Side-chain replacements in a minibinder for the flagellar chaperone FliS

The surface covered by the binder was a mostly helical face of FliS, a bacterial flagellar secretion chaperone. Leucine, isoleucine, methionine and phenylalanine side chains lay there among polar and charged neighbours. The binder was a 64-residue protein with three helices.

Target sequence: MSSNNGYEKYKKVDVSTASQNRLIVMLYDGAIKFLETACAAMDKKHGTEEAHNNIVKAQEIIYELLSSLNYEAGDIAHRLASIYTYMNQKLTEGNISKTKPPLLEVIRYLKELKTAWEGVEEQMSKANTENKTSANNNNSKDNSSSSSNTDSKLNITG

Starting binder: MKKFLKMLQRLMFFLVEDDDEEGKKKLKKFEKLFKKVKKDGDEEEEEKAMKVFMKFLKHILKKQ

Predicted complex (target, then binder):
């Protein structure tokens, strides 16, 4: 028990950064689940209020992510702001029309963002331990090498 | 970190319902930890606060 304190201090430094990134992934998951619940509610005879409430919960998550962007991080923050803004507009359209397609489109974007965020989290956490050389080789393979300057410096916190 | 924790607090306020006593307990615990983080900047308290939010979100989603 007491020997774990030294270990936890070292682990805590890494885990603090990883915990923040993991929370962002969980926020994407939460927004997805709220929207999936809203879609299911639209199939119910009396599901309009449930659909509304769940859409608004997803929108609040997206709004807070938008409001917390660190624009000093460069182009990625601006791209995310545009995507978050678009998603909230689509969710408003879906909420007004009470139809699934706008929600399903936003769910697809959230899943893509979650996957991209998980990849960044893995690179930042595990590249310190194992994958430094492999990551460099993969990065030079295609895509006009400089198109994803965000892959190693991605920090959307703020 | 303080900016991120403030975002989490606003989400908790929005997501917790008036009849959700368990969610309210987690919000109170988060607020106590965040207050300590604002005073001391203690990384251990930051991590504890984030873990409380994780449990809160899992609780909110399970109530669905």
């Amino acid at each position: 028990m007491s020997s774990n304190n030294g270990y936890e201090k070292y682990k805590k430094v890494d885990v603090s950064t990883a915990s923040q990134n993991r929370l962002i992934v969980m926020l994407y998951d939460g927004a997805i689940k709220f929207l999936e619940t809203a879609c299911a509610a639209m199939d119910k005879k009396h599901g309009t209020e449930e659909a509304h409430n769940n859409i608004v919960k997803a929108q609040e998550i997206i709004y807070e992510l938008l409001s917390s962007l660190n624009y000093e991080a460069g182009d990625i923050a601006h791209r995310l702001a545009s995507i978050y803004t678009y998603m909230n507009q689509k969710l408003t359209e879906g909420n007004i029309s009470k139809t699934k397609p706008p929600l399903l489109e936003v769910i697809r974007y959230l899943k893509e963002l979650k996957t991209a965020w998980e990849g960044v989290e893995e690179q930042m956490s595990k590249a310190n331990t194992e994958n430094k050389t492999s990551a460099n080789n993969n990065n030079s393979k295609d895509n006009s090498s400089s198109s994803s300057n965000t892959d190693s410096k991605l920090n959307i916190t703020g | 970190m303080k900016k991120f924790l403030k975002m989490l607090q606003r989400l908790m306020f929005f997501l917790v319902e008036d009849d959700d006593e368990e969610g309210k307990k987690k919000l109170k615990k988060f607020e106590k930890l965040f207050k300590k983080v604002k005073k001391d900047g203690d990384e251990e308290e930051e991590e504890k606060a984030m873990k409380v939010f994780m449990k809160f979100l899992k609780h909110i989603l399970k109530k669905q």

All structures and changes in binding were computed, not measured in the laboratory. At each step a script made one or two replacements in the template, meaning the best design so far. The first template was the starting binder, which could not be placed reliably on FliS, so its residues had no assignable contacts.

The first step put phenylalanine in place of Leu8, in the binder's first helix. The sequence containing it was predicted to bind the target more loosely. Its position on FliS remained uncertain, leaving no contacts to explain the loss, and leucine was retained.

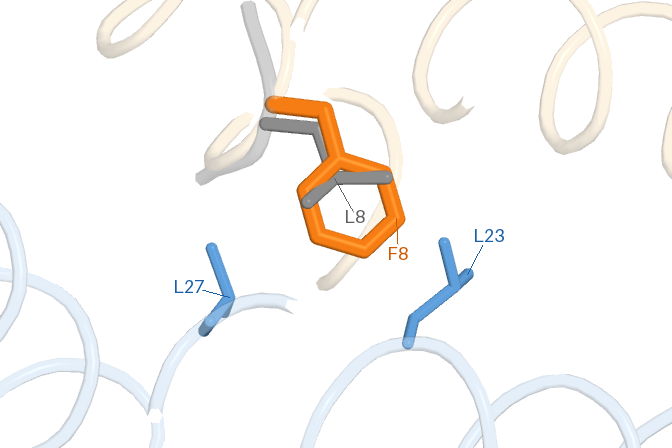
Phenylalanine in place of Leu8, with the old side chain in gray, the new one in orange, and target Leu23 and Leu27 in blue. The close-ups each come from a single predicted structure, whose polar contacts are dashed; the discussion ignores those that don't recur across predictions.

The binder was next altered with methionine in place of Phe4, an aromatic residue one turn earlier. Its predicted grip was thereby loosened. No dependable binding geometry emerged, and the replacement was dropped.

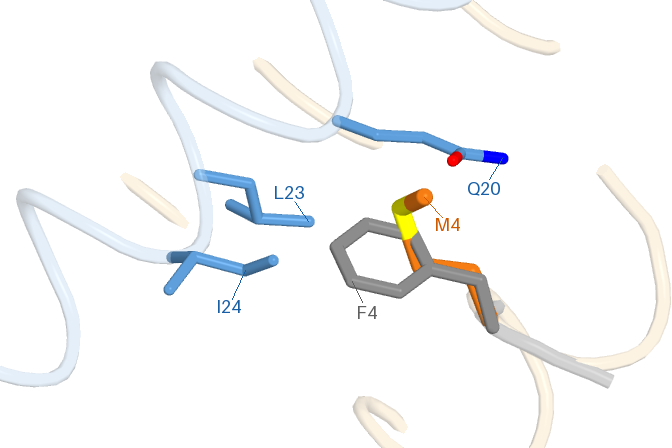
Methionine in place of Phe4, with target Gln20, Leu23 and Ile24.

When proline was introduced in place of Met7, also in the first helix, the computed verdict for binding was impairment. The variant had no settled position and was discarded. Proline lacks the amide hydrogen used in helical hydrogen bonds, so it may have disturbed the helix.

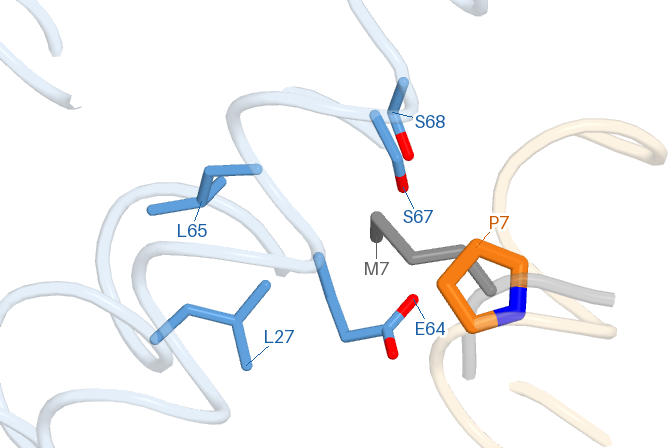
Proline in place of Met7, with target Leu27, Glu64, Leu65, Ser67 and Ser68.

The fourth step combined glutamate in place of Arg10, in the first helix, with glutamine in place of Leu61, in the third. Under these replacements, predicted binding was worse. The placement was still unreliable, and the effects of reversing a charge and losing a hydrophobic side chain could not be separated. Neither was kept.

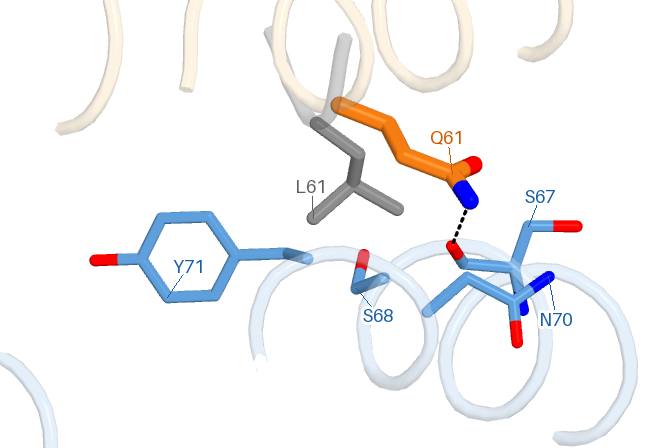
Glutamine in place of Leu61, with the old binder laid onto the new pose beside target Ser67, Ser68, Asn70 and Tyr71.

The next variant carried arginine in place of Glu47 and leucine in place of Met50, both in the third helix; its computed affinity decreased relative to the template. There was no trustworthy interface from which to infer a cause, and the template stood.

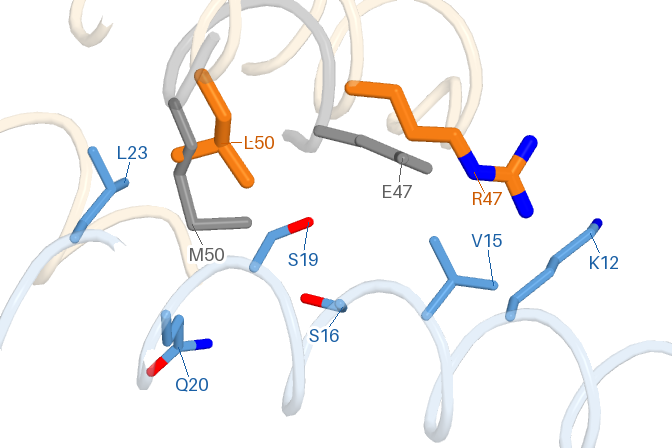
Arginine in place of Glu47 and leucine in place of Met50, with target Val15, Ser16, Ser19, Gln20 and Leu23.

The sixth step placed tyrosine at the site of Phe53 and methionine in place of Leu61, again in the third helix. This sequence was expected to bind more loosely. Although both replacements were chemically conservative, the pair left the binder's position unresolved and was set aside.

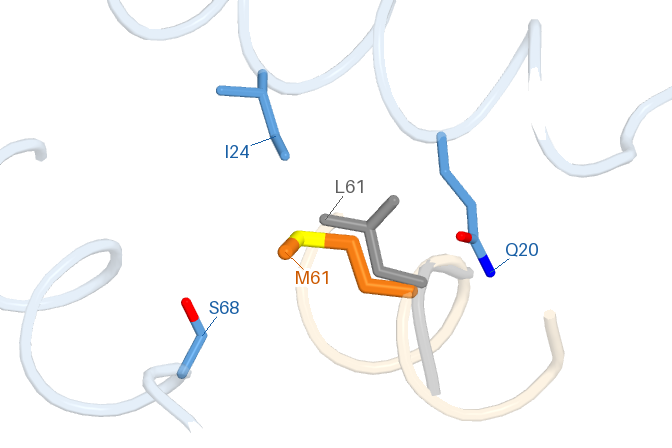
Methionine in place of Leu61, with the old binder laid onto the new pose beside target Gln20, Ile24 and Ser68.

The first helix was then altered with phenylalanine in place of both Met7 and Leu11. The modelled grip was thereby loosened. The added rings produced no well-defined complex, and the starting binder remained the template.

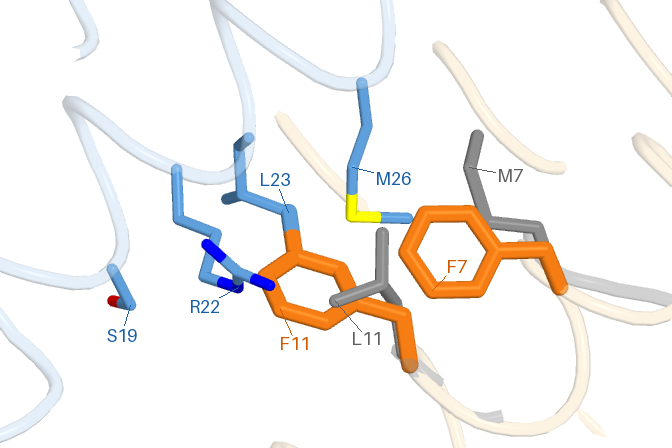
Phenylalanine in place of Met7 and Leu11, with the old binder laid onto the new pose beside target Ser19, Arg22, Leu23 and Met26.

When glutamate was introduced in place of Met54, in the third helix, the computed verdict for binding was a large improvement. The binder now took up a definite position, in which Glu54 formed a salt bridge with target Arg22 and lay against target Met26. Glutamate offers a short hydrocarbon stem for packing and a charged tip for pairing, and that pairing probably helped to favor one orientation over the others. This variant became the template.

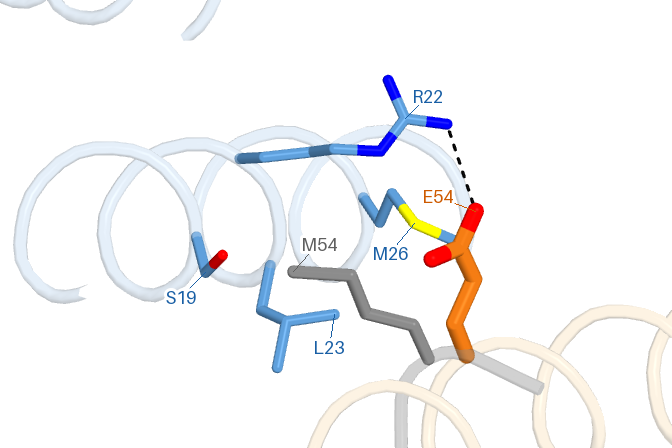
Glutamate in place of Met54, with target Ser19, Arg22, Leu23 and Met26.

The ninth step put asparagine in place of Asp40, a second-helix residue with no persistent contact with FliS. Under this replacement, predicted binding was better. Asn40 had no consistent partner on the target either, so contacts did not explain the gain. Removing a negative charge just before an acidic stretch of the binder may have eased repulsion within it. Asn40 was carried forward with Glu54.

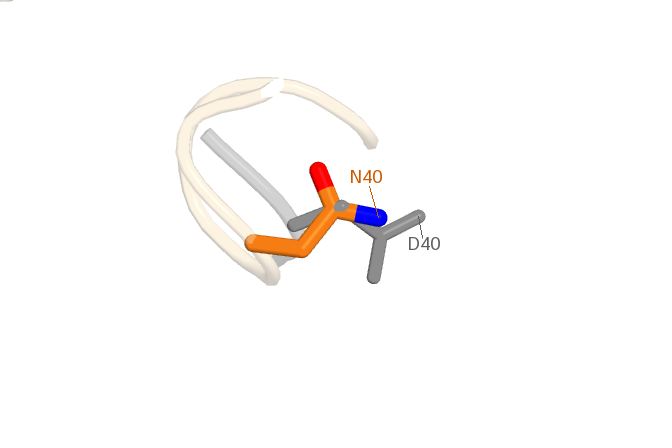
Asparagine in place of Asp40, with no target residue near enough to be drawn.

Arginine in place of Glu47 and leucine in place of Met50 were then tried on this template. Glu47 had been hydrogen-bonded to target Ser19, while Met50 had rested against target Ser19, Gln20 and Leu23. Computed affinity decreased greatly. Arg47 only grazed target Val15, and Leu50 no longer reached target Gln20. Elsewhere, binder Phe4 gained contact with target Ile24, and binder Leu61 formed a backbone hydrogen bond with target Lys33. The lost hydrogen bond and leucine's shorter reach were both plausible causes, but neither was tested alone. The pair was rejected.

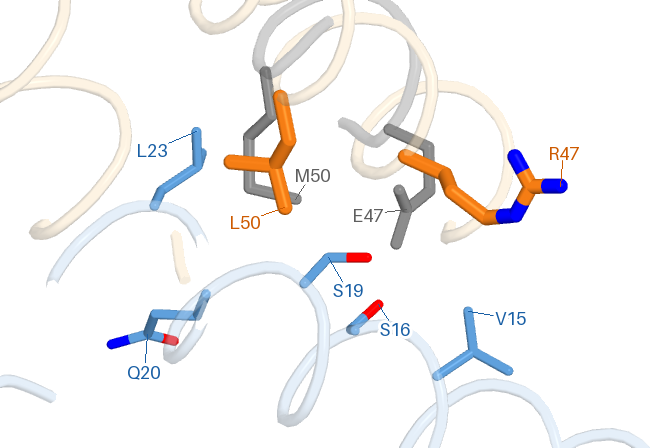
Arginine in place of Glu47 and leucine in place of Met50, beside target Val15, Ser16, Ser19, Gln20 and Leu23.

The eleventh step put tyrosine in place of Glu43 and phenylalanine in place of Leu57, both in the third helix. Glu43 had only brushed target Lys12, and Leu57 had contacted target Met26 and Leu27. The sequence containing both replacements was predicted to bind more tightly. Tyr43 lay against target loop residues Val15 and Ser16, while Phe57 kept the leucine's partners and also reached target Gly30 and Ile61. Binder Lys51 was no longer close to the similarly charged target Arg22. Glycine leaves a hollow on a helix surface that a ring could plausibly fill, although either replacement might have supplied the gain. Both entered the template.

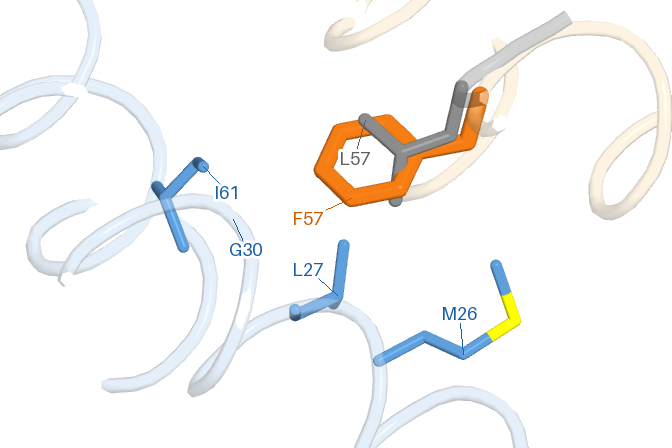
Phenylalanine in place of Leu57, with target Met26, Leu27, Gly30 and Ile61.

The binder was next altered with asparagine in place of Glu17, a loop residue in marginal contact with target Lys57, and aspartate in place of Phe57, which covered the patch around target Leu27. Its predicted grip was thereby loosened severely, and it could no longer be positioned reliably. A carboxylate is costly to bury against nonpolar groups, making Asp57 the likelier cause, though Asn17 could not be excluded. Both were discarded.

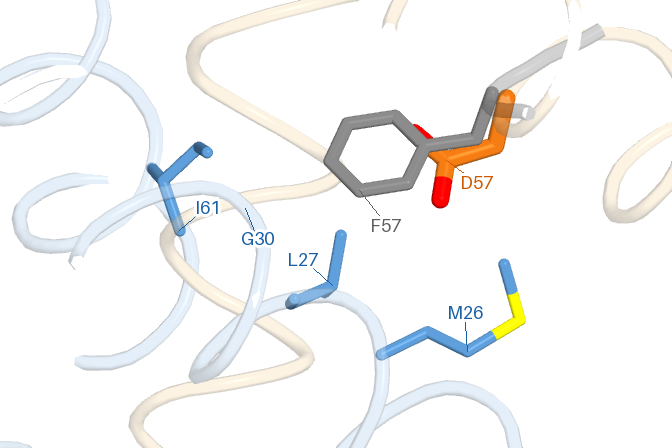
Aspartate in place of Phe57, with the variant laid onto the earlier design's pose beside target Met26, Leu27, Gly30 and Ile61.

The thirteenth step put methionine in place of Phe4 and valine in place of Leu15, in the first helix. Phe4 had touched target Gln20, Leu23 and Ile24, and Leu15 had touched target Phe34 and Lys57. With these introduced, the computed verdict for binding was marked impairment. Val15 kept the same partners, but Met4 retained only target Leu23. Binder Leu11, Glu47 and Lys58 lost their respective contacts with target Leu27, Ser19 and Met26, while binder Leu8 and Ile60 settled against target Leu23 and Phe34. Such scattered changes suggested that one or both smaller side chains had let the binder shift. The template was unchanged.

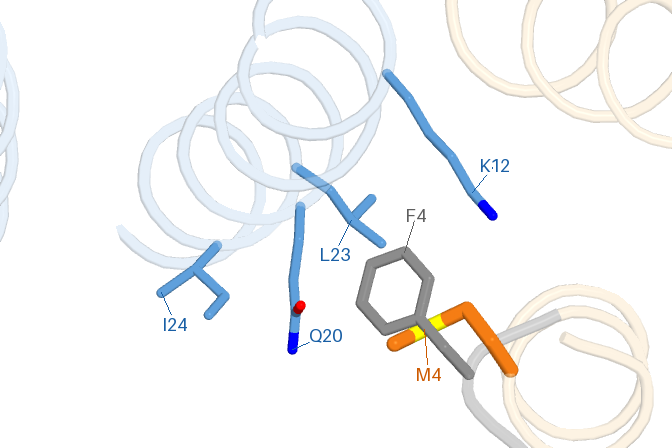
Methionine in place of Phe4, with target Lys12, Gln20, Leu23 and Ile24.

Tryptophan in place of Phe4 followed, at the same site against target Gln20, Leu23 and Ile24. Under this replacement, modelled binding was worse. Trp4 kept those partners, but binder Met1 parted from target Gln20, binder Lys58 parted from target Met26, and binder Lys51 approached the positive charge of target Arg22. The larger ring may have displaced its surroundings. Taken with the methionine results, this suggested a site suited to the size and shape of phenylalanine, which was retained.

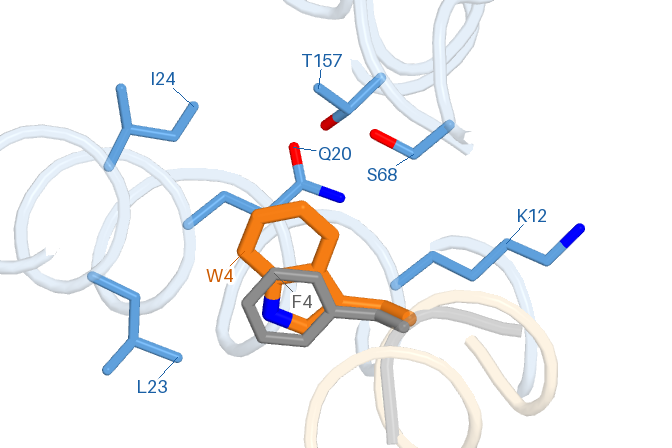
Tryptophan in place of Phe4, with target Lys12, Gln20, Leu23, Ile24 and Ser68.

The next variant carried serine in place of Leu8, which had made only glancing contact with target Leu23; predicted affinity fell far below that of the template. Ser8 had no lasting target contact. Binder Met1, Lys58 and Gln64 lost their packing against target Gln20, Met26 and Lys33, respectively, although binder Phe53 gained contact with target Met26. Leu8 probably supported the binder's own core, where serine would be too small and polar and the earlier phenylalanine perhaps too bulky. Leucine stayed.

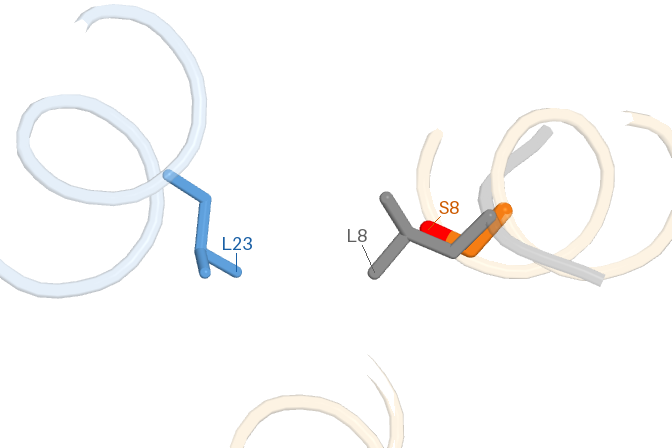
Serine in place of Leu8, with target Leu23.

The sixteenth step put lysine in place of Arg10, which had lain against target Glu64 and formed a salt bridge with it. The sequence containing lysine was predicted to bind with about the same tightness. Lys10 kept the packing but not the salt bridge, suggesting that this particular bridge contributed little as long as a long, positive side chain remained. The template kept arginine.

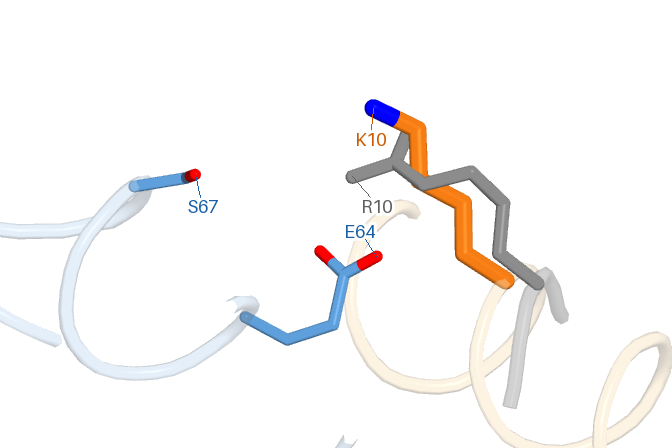
Lysine in place of Arg10, with target Glu64 and Ser67.

The best design was therefore that of the eleventh step, containing Asn40, Tyr43, Glu54 and Phe57. Its interface was modelled with confidence, and its predicted binding was far better than that of the starting binder.

Final binder: MKKFLKMLQRLMFFLVEDDDEEGKKKLKKFEKLFKKVKKNGDYEEEEKAMKVFEKFFKHILKKQ

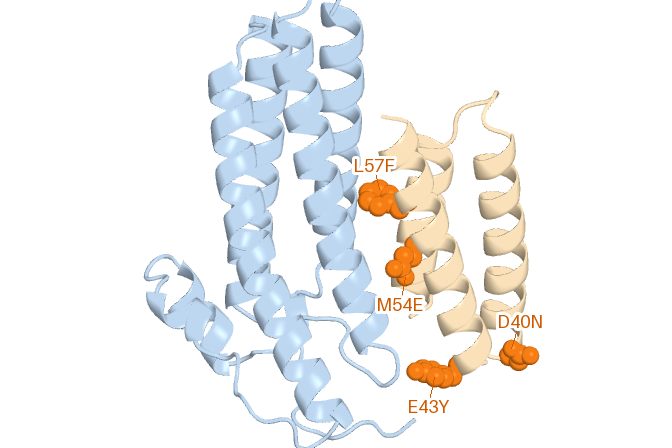
The whole final complex, with the target in pale blue, the binder in pale orange, and the side chains that differ from the start as orange spheres.

Overall, the predictions favored a binder whose first and third helices laid nonpolar side chains across target Leu23, Ile24, Met26, Leu27, Gly30, Phe34 and Ile61. Binder Phe4, Leu11, Leu15, Met50, Phe53, Phe57 and Leu61 supplied this packing, while binder Met7, Arg10 and Phe14 covered the target helix running from Val56 to Glu64. The clearest single preference was for glutamate at binder position 54, opposite target Arg22. Aromatic rings at binder positions 43 and 57 were favored as a pair, as were Glu47 and Met50 beside target Ser19. Away from the main contacts, the predictions preferred leucine at binder position 8 and neutral asparagine at 40.

The predictions argued against methionine or tryptophan at binder position 4, proline at 7, and serine or phenylalanine at 8. With less certainty, because the evidence came from paired replacements, they also argued against a positive side chain at binder position 47 and a negative one at 57, over the hydrophobic centre of the site.